Interviewer: The target is a Pedobacter protein of the SMI1/KNR4 family (SUKH-1), possibly a single domain of it. Its sequence is: MNKFKQLFENKKGIIKKLGIIFNKPCSEQDITDLQSKLSCPLPSDLIEFYTFCDGIETEDFMFRIVQISEVIDYLNELKSNMLHFAEYMIYSDQWLIQLNEGGSYEILNNDHETKEMTVQSNSIFEFLEIYLTGGLFSKLNNNNNNNSFWDRLNKNLG

The starting binder, a 63-residue minibinder, is: SSKERRIERVIERSKKFSDLLSRARRRILANASGSPELVRDNDELMRENRRRFKKRIKEIEEE

The two are predicted to dock like this:
């Protein structure tokens, strides 16, 4: 079974709480089109993720994983073999995948306000586990503080 | 074109977030215990959305 399908089936309560909406899976052509624009091979777990779903949205629009067509559209803005993979709010936080020639990769957090890039994870599976536990938004001094408004709103208005 | 599609996506997402904040603002004000802090924070998020929208559009247009 696809490991991402298994991951999310084991977290149904959290998925409902977070309002996660899964896009339909990518076609083989979509994945081939992305690979054709890159000199590094796509990691097998990235392919497995997009075979499970073409990114995710959330009902409150706070978090998303970018559809592959949008990944392709943003390639010209980024360094070679770097992908715009995920974002929190419109342009508050960005997560990028840096592909390496050896088939490994890094997931980087990019805060447009601080110019600082930091390694978030080396695995999409780990990245999603961190997201599902609320760990992506842990620091006060990057824009991850915006989730405290939504938490306060939900507590106040039910 | 790629540039046009990216601009359309930025417009769409900025509008959806603005609509979400507007709905939240109406709910805060309709609540008997409506919080001035929540209204102020909502308005700040709205201003930040507008600022980031303008910045992002300018970045795409200047490529």
């Amino acid at each position: 079974m696809n490991k991402f399908k298994q991951l999310f089936e084991n977290k149904k309560g959290i998925i409902k709480k977070l309002g996660i909406i899964f896009n339909k899976p990518c076609s083989e052509q979509d994945i081939t089109d992305l690979q054709s624009k890159l000199s590094c091979p796509l990691p097998s777990d990235l392919i497995e993720f997009y075979t499970f779903c073409d990114g995710i949205e959330t009902e409150d629009f706070m978090f998303r994983i970018v559809q592959i067509s949008e990944v392709i559209d943003y390639l010209n803005e980024l360094k070679s073999n770097m992908l715009h993979f995920a974002e929190y709010m419109i342009y508050s936080d960005q997560w990028l995948i840096q592909l390496n020639e050896g088939g490994s990769y890094e997931i980087l957090n990019n805060d447009h306000e601080t110019k600082e890039m930091t390694v978030q994870s080396n695995s999409i599976f780990e990245f999603l586990e961190i997201y599902l536990t609320g760990g992506l938004f842990s620091k006060l001094n990057n824009n991850n503080n915006n989730n405290s408004f939504w938490d306060r709103l939900n507590k106040n208005l039910g | 074109s790629s540039k046009e599609r990216r601009i359309e996506r930025v417009i769409e997402r900025s509008k959806k977030f603005s609509d979400l904040l507007s709905r939240a603002r109406r709910r805060i004000l309709a609540n008997a215990s409506g919080s001035p802090e929540l209204v102020r924070d909502n308005d700040e998020l709205m201003r930040e959305n507008r600022r980031r929208f303008k910045k992002r559009i300018k970045e795409i247009e200047e490529e």

What is the site like?

Designer: The binder's two helices meet an acidic helical stretch of the target (E70, D73, E77), loops bearing greasy side chains (F61, M62, M89, I90, Y91), and a helical patch around F149 and R152. All structures and effects on binding here come from computation, with nothing measured. Each round mutates the template, meaning the best design so far.

Interviewer: Is R56E, in the binder's second helix, worth making?

Designer: Probably not; binding is predicted to fall. The binder's R56 forms a salt bridge with the target's E77, and with glutamate there the complex cannot be modelled reliably. Attraction has presumably turned into repulsion. The starting design remains the template.

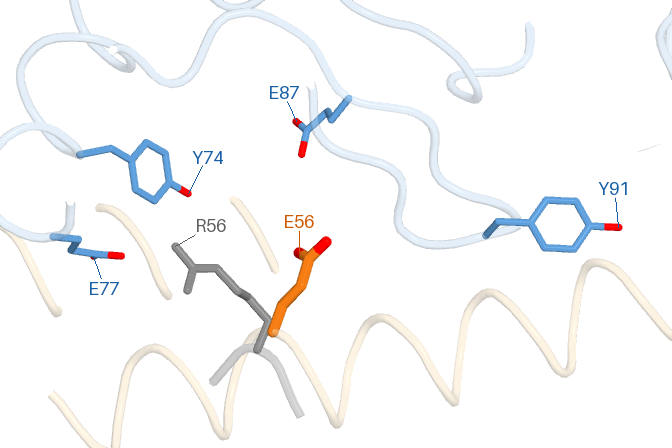
R56E near the target's Y74, E77 and Y91, with the old side chain gray, the new one orange and target residues blue. Throughout, dashed lines are the polar contacts of just the one model drawn; a bond that most other predictions lack is treated as absent in the text.

Interviewer: True or false: R13N with R27Q, both in the first helix, makes a weaker binder.

Designer: True, it is predicted to be weaker, and we drop the pair. R13 bridges to the target's E57 and rests against R64 despite their like charges, while R27 touches the target's L157. The mutant's placement is uncertain. A short, neutral asparagine may not replace R13, but the two effects cannot be separated.

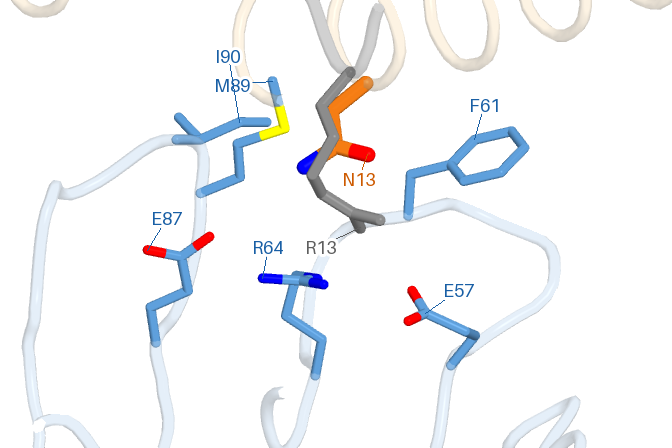
R13N beside the target's E57, F61 and R64.

Interviewer: True or false: R27Q, plus R56K and E59W in the second helix, would cost some binding.

Designer: False; predicted binding is retained. Q27 still touches the target's L157. K56 trades the E77 bridge for contact with the target's I90, Y91 and H112, including a hydrogen bond to Y91's backbone. W59 lies against H112, where glutamate had no steady partner. Gains and losses seem to cancel, so the template stays.

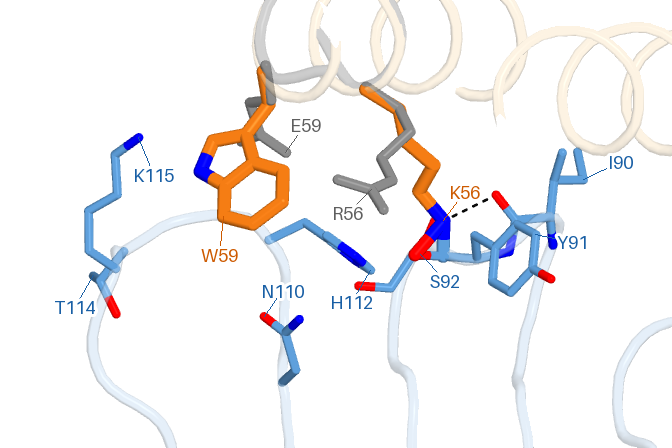
R56K and E59W near the target's I90, Y91 and H112, with the old binder laid onto the new pose.

Interviewer: Would R6K in the first helix and N42Q in the second tighten or loosen the grip?

Designer: Neither, by the prediction, so we keep neither. Like arginine, K6 touches the target's Y74 and bridges to E77, but it hydrogen-bonds to N76 instead of D73's backbone. Q42 sits against the target's F149 as asparagine does. Both swaps preserve much of the chemistry.

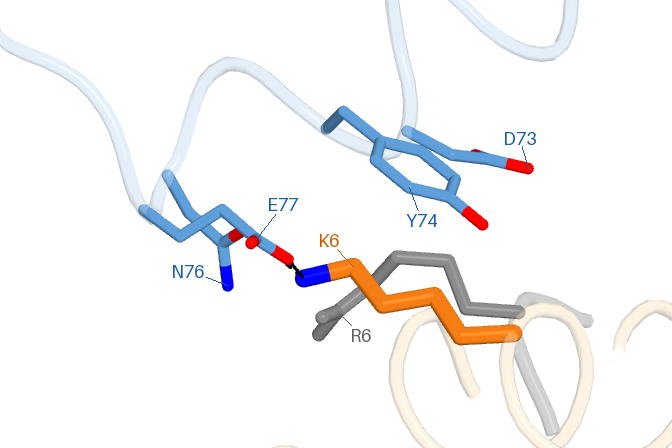
R6K among the target's D73, Y74, N76 and E77.

Interviewer: What about L20S, in the first helix, together with N42Q? Worth it?

Designer: Probably, yes. A gain is predicted, and both enter the template. L20 leans on the target's D60 and W150, whereas serine only grazes that area. Q42 stays on F149. Elsewhere, the binder's R27 gains a hydrogen bond to the target's N154, while E48 reaches M89 and R56 reaches I90. A small polar residue beside acidic D60 may let the helices settle better, though neither mutation is tested alone.

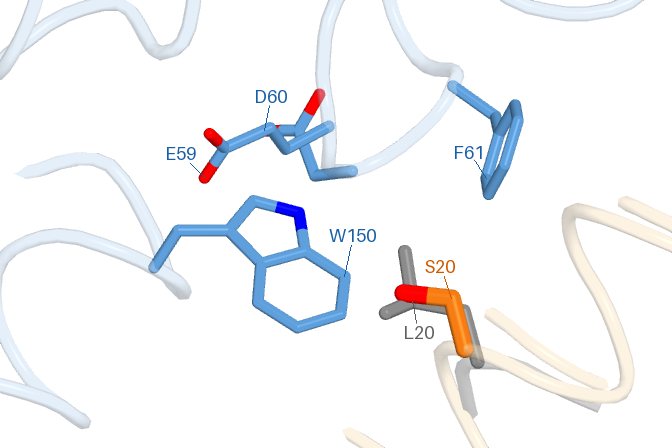
L20S near the target's D60, F61 and W150.

Interviewer: True or false: R27A with L45I, one in each helix, weakens the binder.

Designer: True, it is predicted to be far weaker, and we discard both. R27 now contacts the target's L153 and N154, and L45 rests on F149. No dependable arrangement emerges for the mutant. Alanine cannot reach as far, and isoleucine, branching close to the backbone, may fit F149 poorly. Either could be responsible.

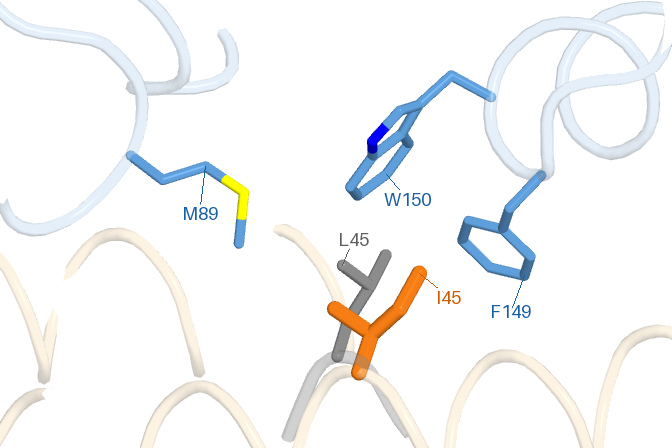
L45I beside the target's M89, F149 and W150.

Interviewer: True or false: E48I in the second helix, with E63Q at the binder's tail, would sacrifice binding.

Designer: False; it gains predicted binding and becomes the template. Each glutamate sits near a target acid, E48 by E113 and E63 by E77. Now I48 nestles against the target's M89 and W150, and Q63 hydrogen-bonds to E77. The binder's E37 also picks up a salt bridge with the target's R152. Relief of repulsion plausibly helps, with the credit going to the pair.

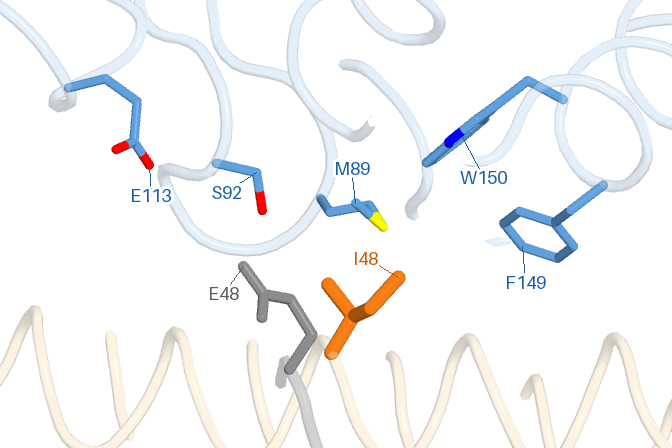
E48I near the target's M89, E113 and W150.

Interviewer: Would R52V and R56Y, both in the second helix, tighten or loosen the hold?

Designer: Loosen it greatly, the prediction says, so the arginines stay. R52 lies along the target's I90 and S92 and hydrogen-bonds to Y91's backbone, while R56 touches Y91 and bridges to E77. The mutant cannot be placed with any certainty. Valine offers no side-chain hydrogen bond and tyrosine no positive charge, which may explain the loss.

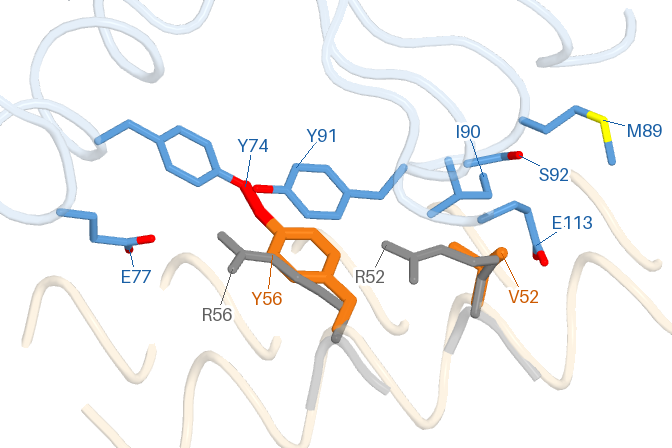
R52V and R56Y near the target's E77, I90, Y91 and S92.

Interviewer: Is it worth trying R5G and R6Y, early in the first helix?

Designer: Probably not; a steep fall in binding is predicted, and the template stands. R5 bridges to the target's D73, and R6 bridges to E77 while touching Y74. The mutant's position is unresolved. The pair removes positive charge facing an acidic surface, and glycine may also fray the helix.

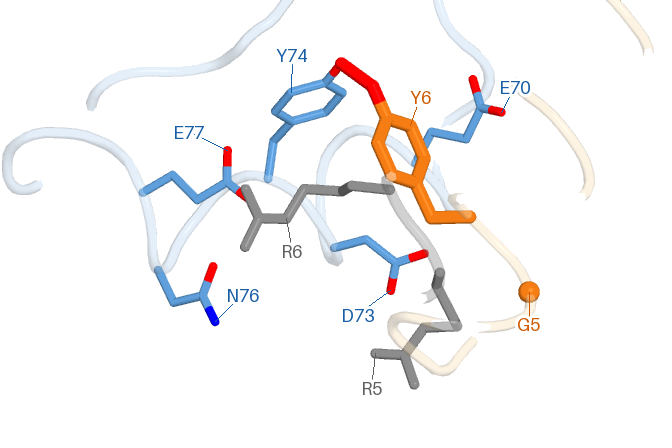
R5G and R6Y facing the target's D73, Y74 and E77.

Interviewer: True or false: K55M, in the second helix, makes a weaker binder.

Designer: False; its predicted binding hardly shifts. K55 only brushes the target's H112, and methionine finds no lasting partner. This position appears peripheral, and we keep the lysine.

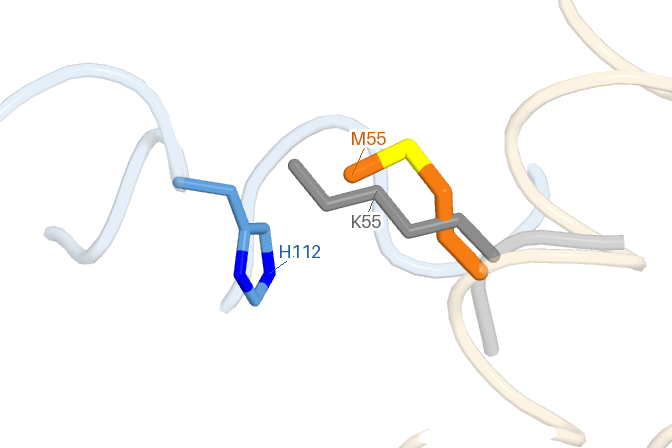
K55M near the target's H112.

Interviewer: True or false: R13W in the first helix and E59R in the second would cost some binding.

Designer: True, predicted binding drops, and neither is kept. W13 spreads over the target's E57, F61 and R64 but gives up arginine's salt bridge to E57. The binder's position 59 goes from skimming the target's Y91 to skimming H112. That points toward position 13, in line with the R13N round, without isolating it.

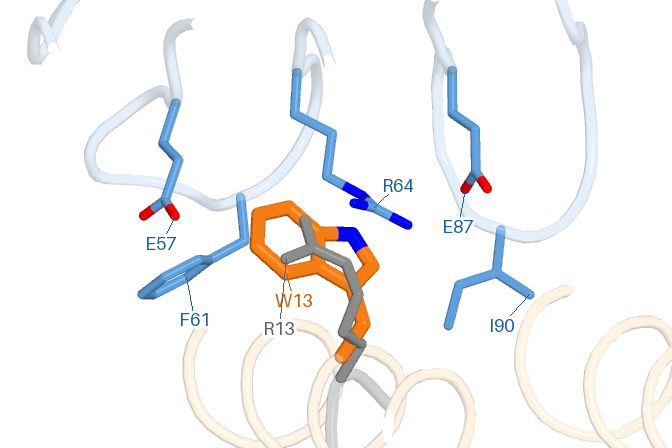
R13W against the target's E57, F61 and R64.

Interviewer: Would D41S and K55F, both in the second helix, tighten or loosen the grip?

Designer: They are expected to loosen it, so the template is unchanged. D41 touches the target's F149 and bridges to R152. Serine instead hydrogen-bonds to the target's N156, and the binder's E37 loses its R152 bridge too. F55 makes no steady contact. The lost charge pairing is the likelier cause.

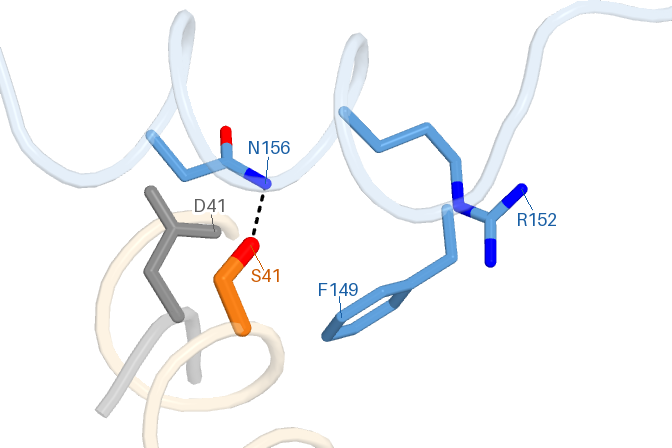
D41S near the target's F149, R152 and N156.

Interviewer: How about R6K on its own, on the present template? Worthwhile?

Designer: Probably, yes. Binding is predicted to improve, and we carry it forward. Lysine keeps arginine's contacts with the target's Y74 and E77, and adds hydrogen bonds to N76 and D73's backbone. Its compact charged tip may suit that niche. With N42Q on the starting design it brought no predicted gain, so the background seems to matter.

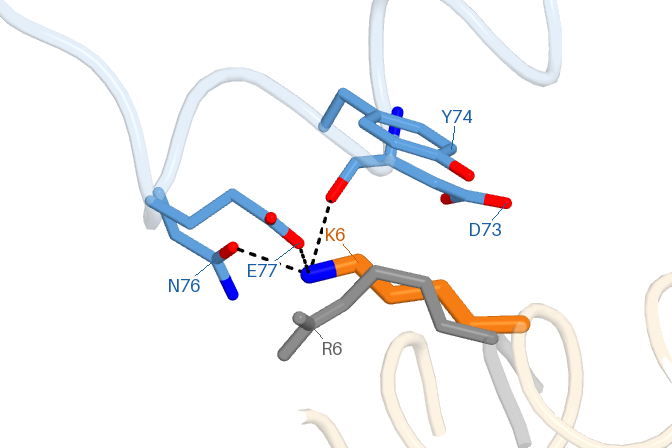
R6K beside the target's D73, Y74, N76 and E77.

Interviewer: True or false: R23Y in the first helix, with E37Y and L45Y in the second, weakens the binder.

Designer: True, it is predicted to be much weaker, and we keep none. The binder shifts on the target. Y23 reaches the target's E59 and D60, where arginine had no steady contact. Y37 leaves R152 for a patch around the target's Y88, Y131 and F137. Y45 touches the target's M62 and M89 but loses leucine's contacts with F149 and L153. The binder's D41 also parts from R152. The new aromatic contacts apparently cannot repay those losses.

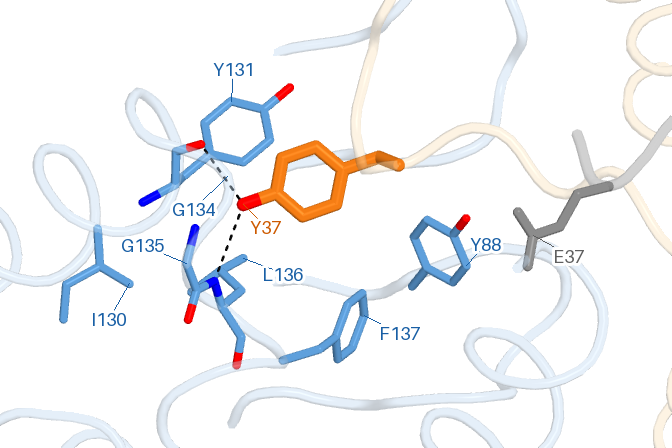
E37Y near the target's Y88, Y131 and F137, with the old binder laid onto the new pose.

Interviewer: True or false: K55E, a charge reversal in the second helix, would cost binding.

Designer: False; predicted binding holds about level, and the template stays. E55 hydrogen-bonds to the target's H112, which lysine only brushes, and the binder's R51 takes over from R52 in bridging to the target's E113. Position 55 again looks tolerant.

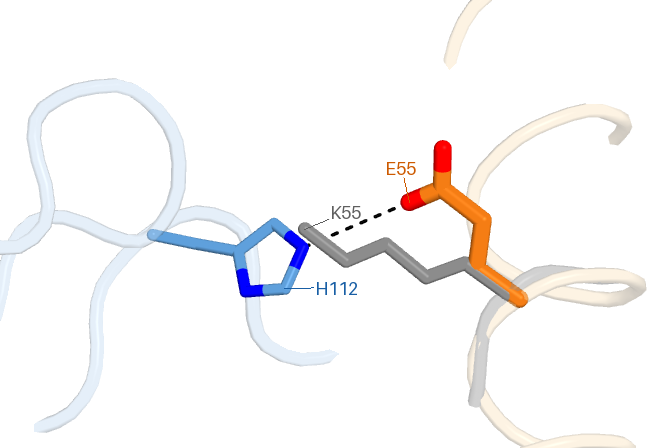
K55E beside the target's H112.

Interviewer: Would two charge reversals in that helix, D41K and R52E, tighten or loosen the hold?

Designer: Loosen it sharply, as predicted, so both are dropped. K41 loses aspartate's bridge to the target's R152 and scarcely meets F149. E52 hydrogen-bonds to the target's H112 but gives up arginine's contacts with I90, S92 and E113. Each now carries the same charge as its former salt-bridge partner, so both plausibly hurt.

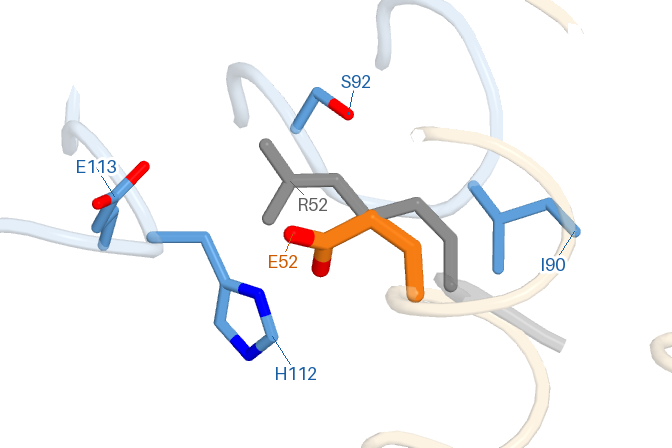
R52E near the target's I90, S92, H112 and E113.

Interviewer: Consider F17M and R27L in the first helix, with N31R in the loop after it. Worth it?

Designer: Probably, yes. Stronger binding is predicted, and all three join the template. M17 keeps phenylalanine's contacts with the target's M62 and M89 but lets go of F61, while the binder's L21 and L45 both reach M62. Flexible methionine may allow closer nesting. Positions 27 and 31 have no steady target contact before or after, though indirect effects remain possible.

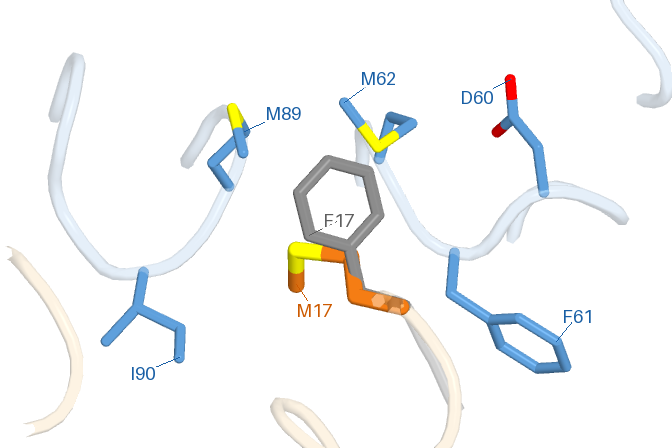
F17M among the target's F61, M62 and M89.

Interviewer: Which design comes out best overall?

Designer: That one, with R6K, F17M, L20S, R27L, N31R, N42Q, E48I and E63Q. It is predicted to bind far better than the start, through a confidently modelled interface. Its sequence is: SSKERKIERVIERSKKMSDSLSRARRLILARASGSPELVRDQDELMRINRRRFKKRIKEIEEQ

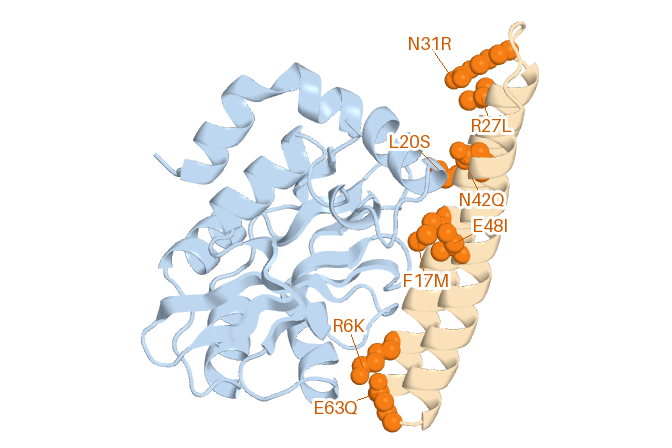
The whole final complex, with the target pale blue, the binder pale orange and side chains that differ from the start as orange spheres.

Interviewer: So what does this target want from a binder?

Designer: The predictions favor positive charge along its acidic helix, where the binder's R5, K6, R9 and R56 pair with E70, D73 and E77. They also favor arginine at binder position 13, beside the target's F61 and R64, and at 52, along the target's I90 to S92. The target's R152 calls for the opposite charge, supplied by E37 and D41.

In between, they favor medium-sized hydrophobic side chains, the binder's M17, L21, L45 and I48, over the target's M62, M89 and F149. A small polar residue at binder position 20 suits the target's D60, and a neutral amide at 63 suits E77. Position 55 has room for variation.

They argue against placing acids near the target's E77 or E113, giving up the pairing with R152, and replacing the charged anchors with bulky aromatics. Since most mutations come in groups, these patterns are firmer than the case for any single residue.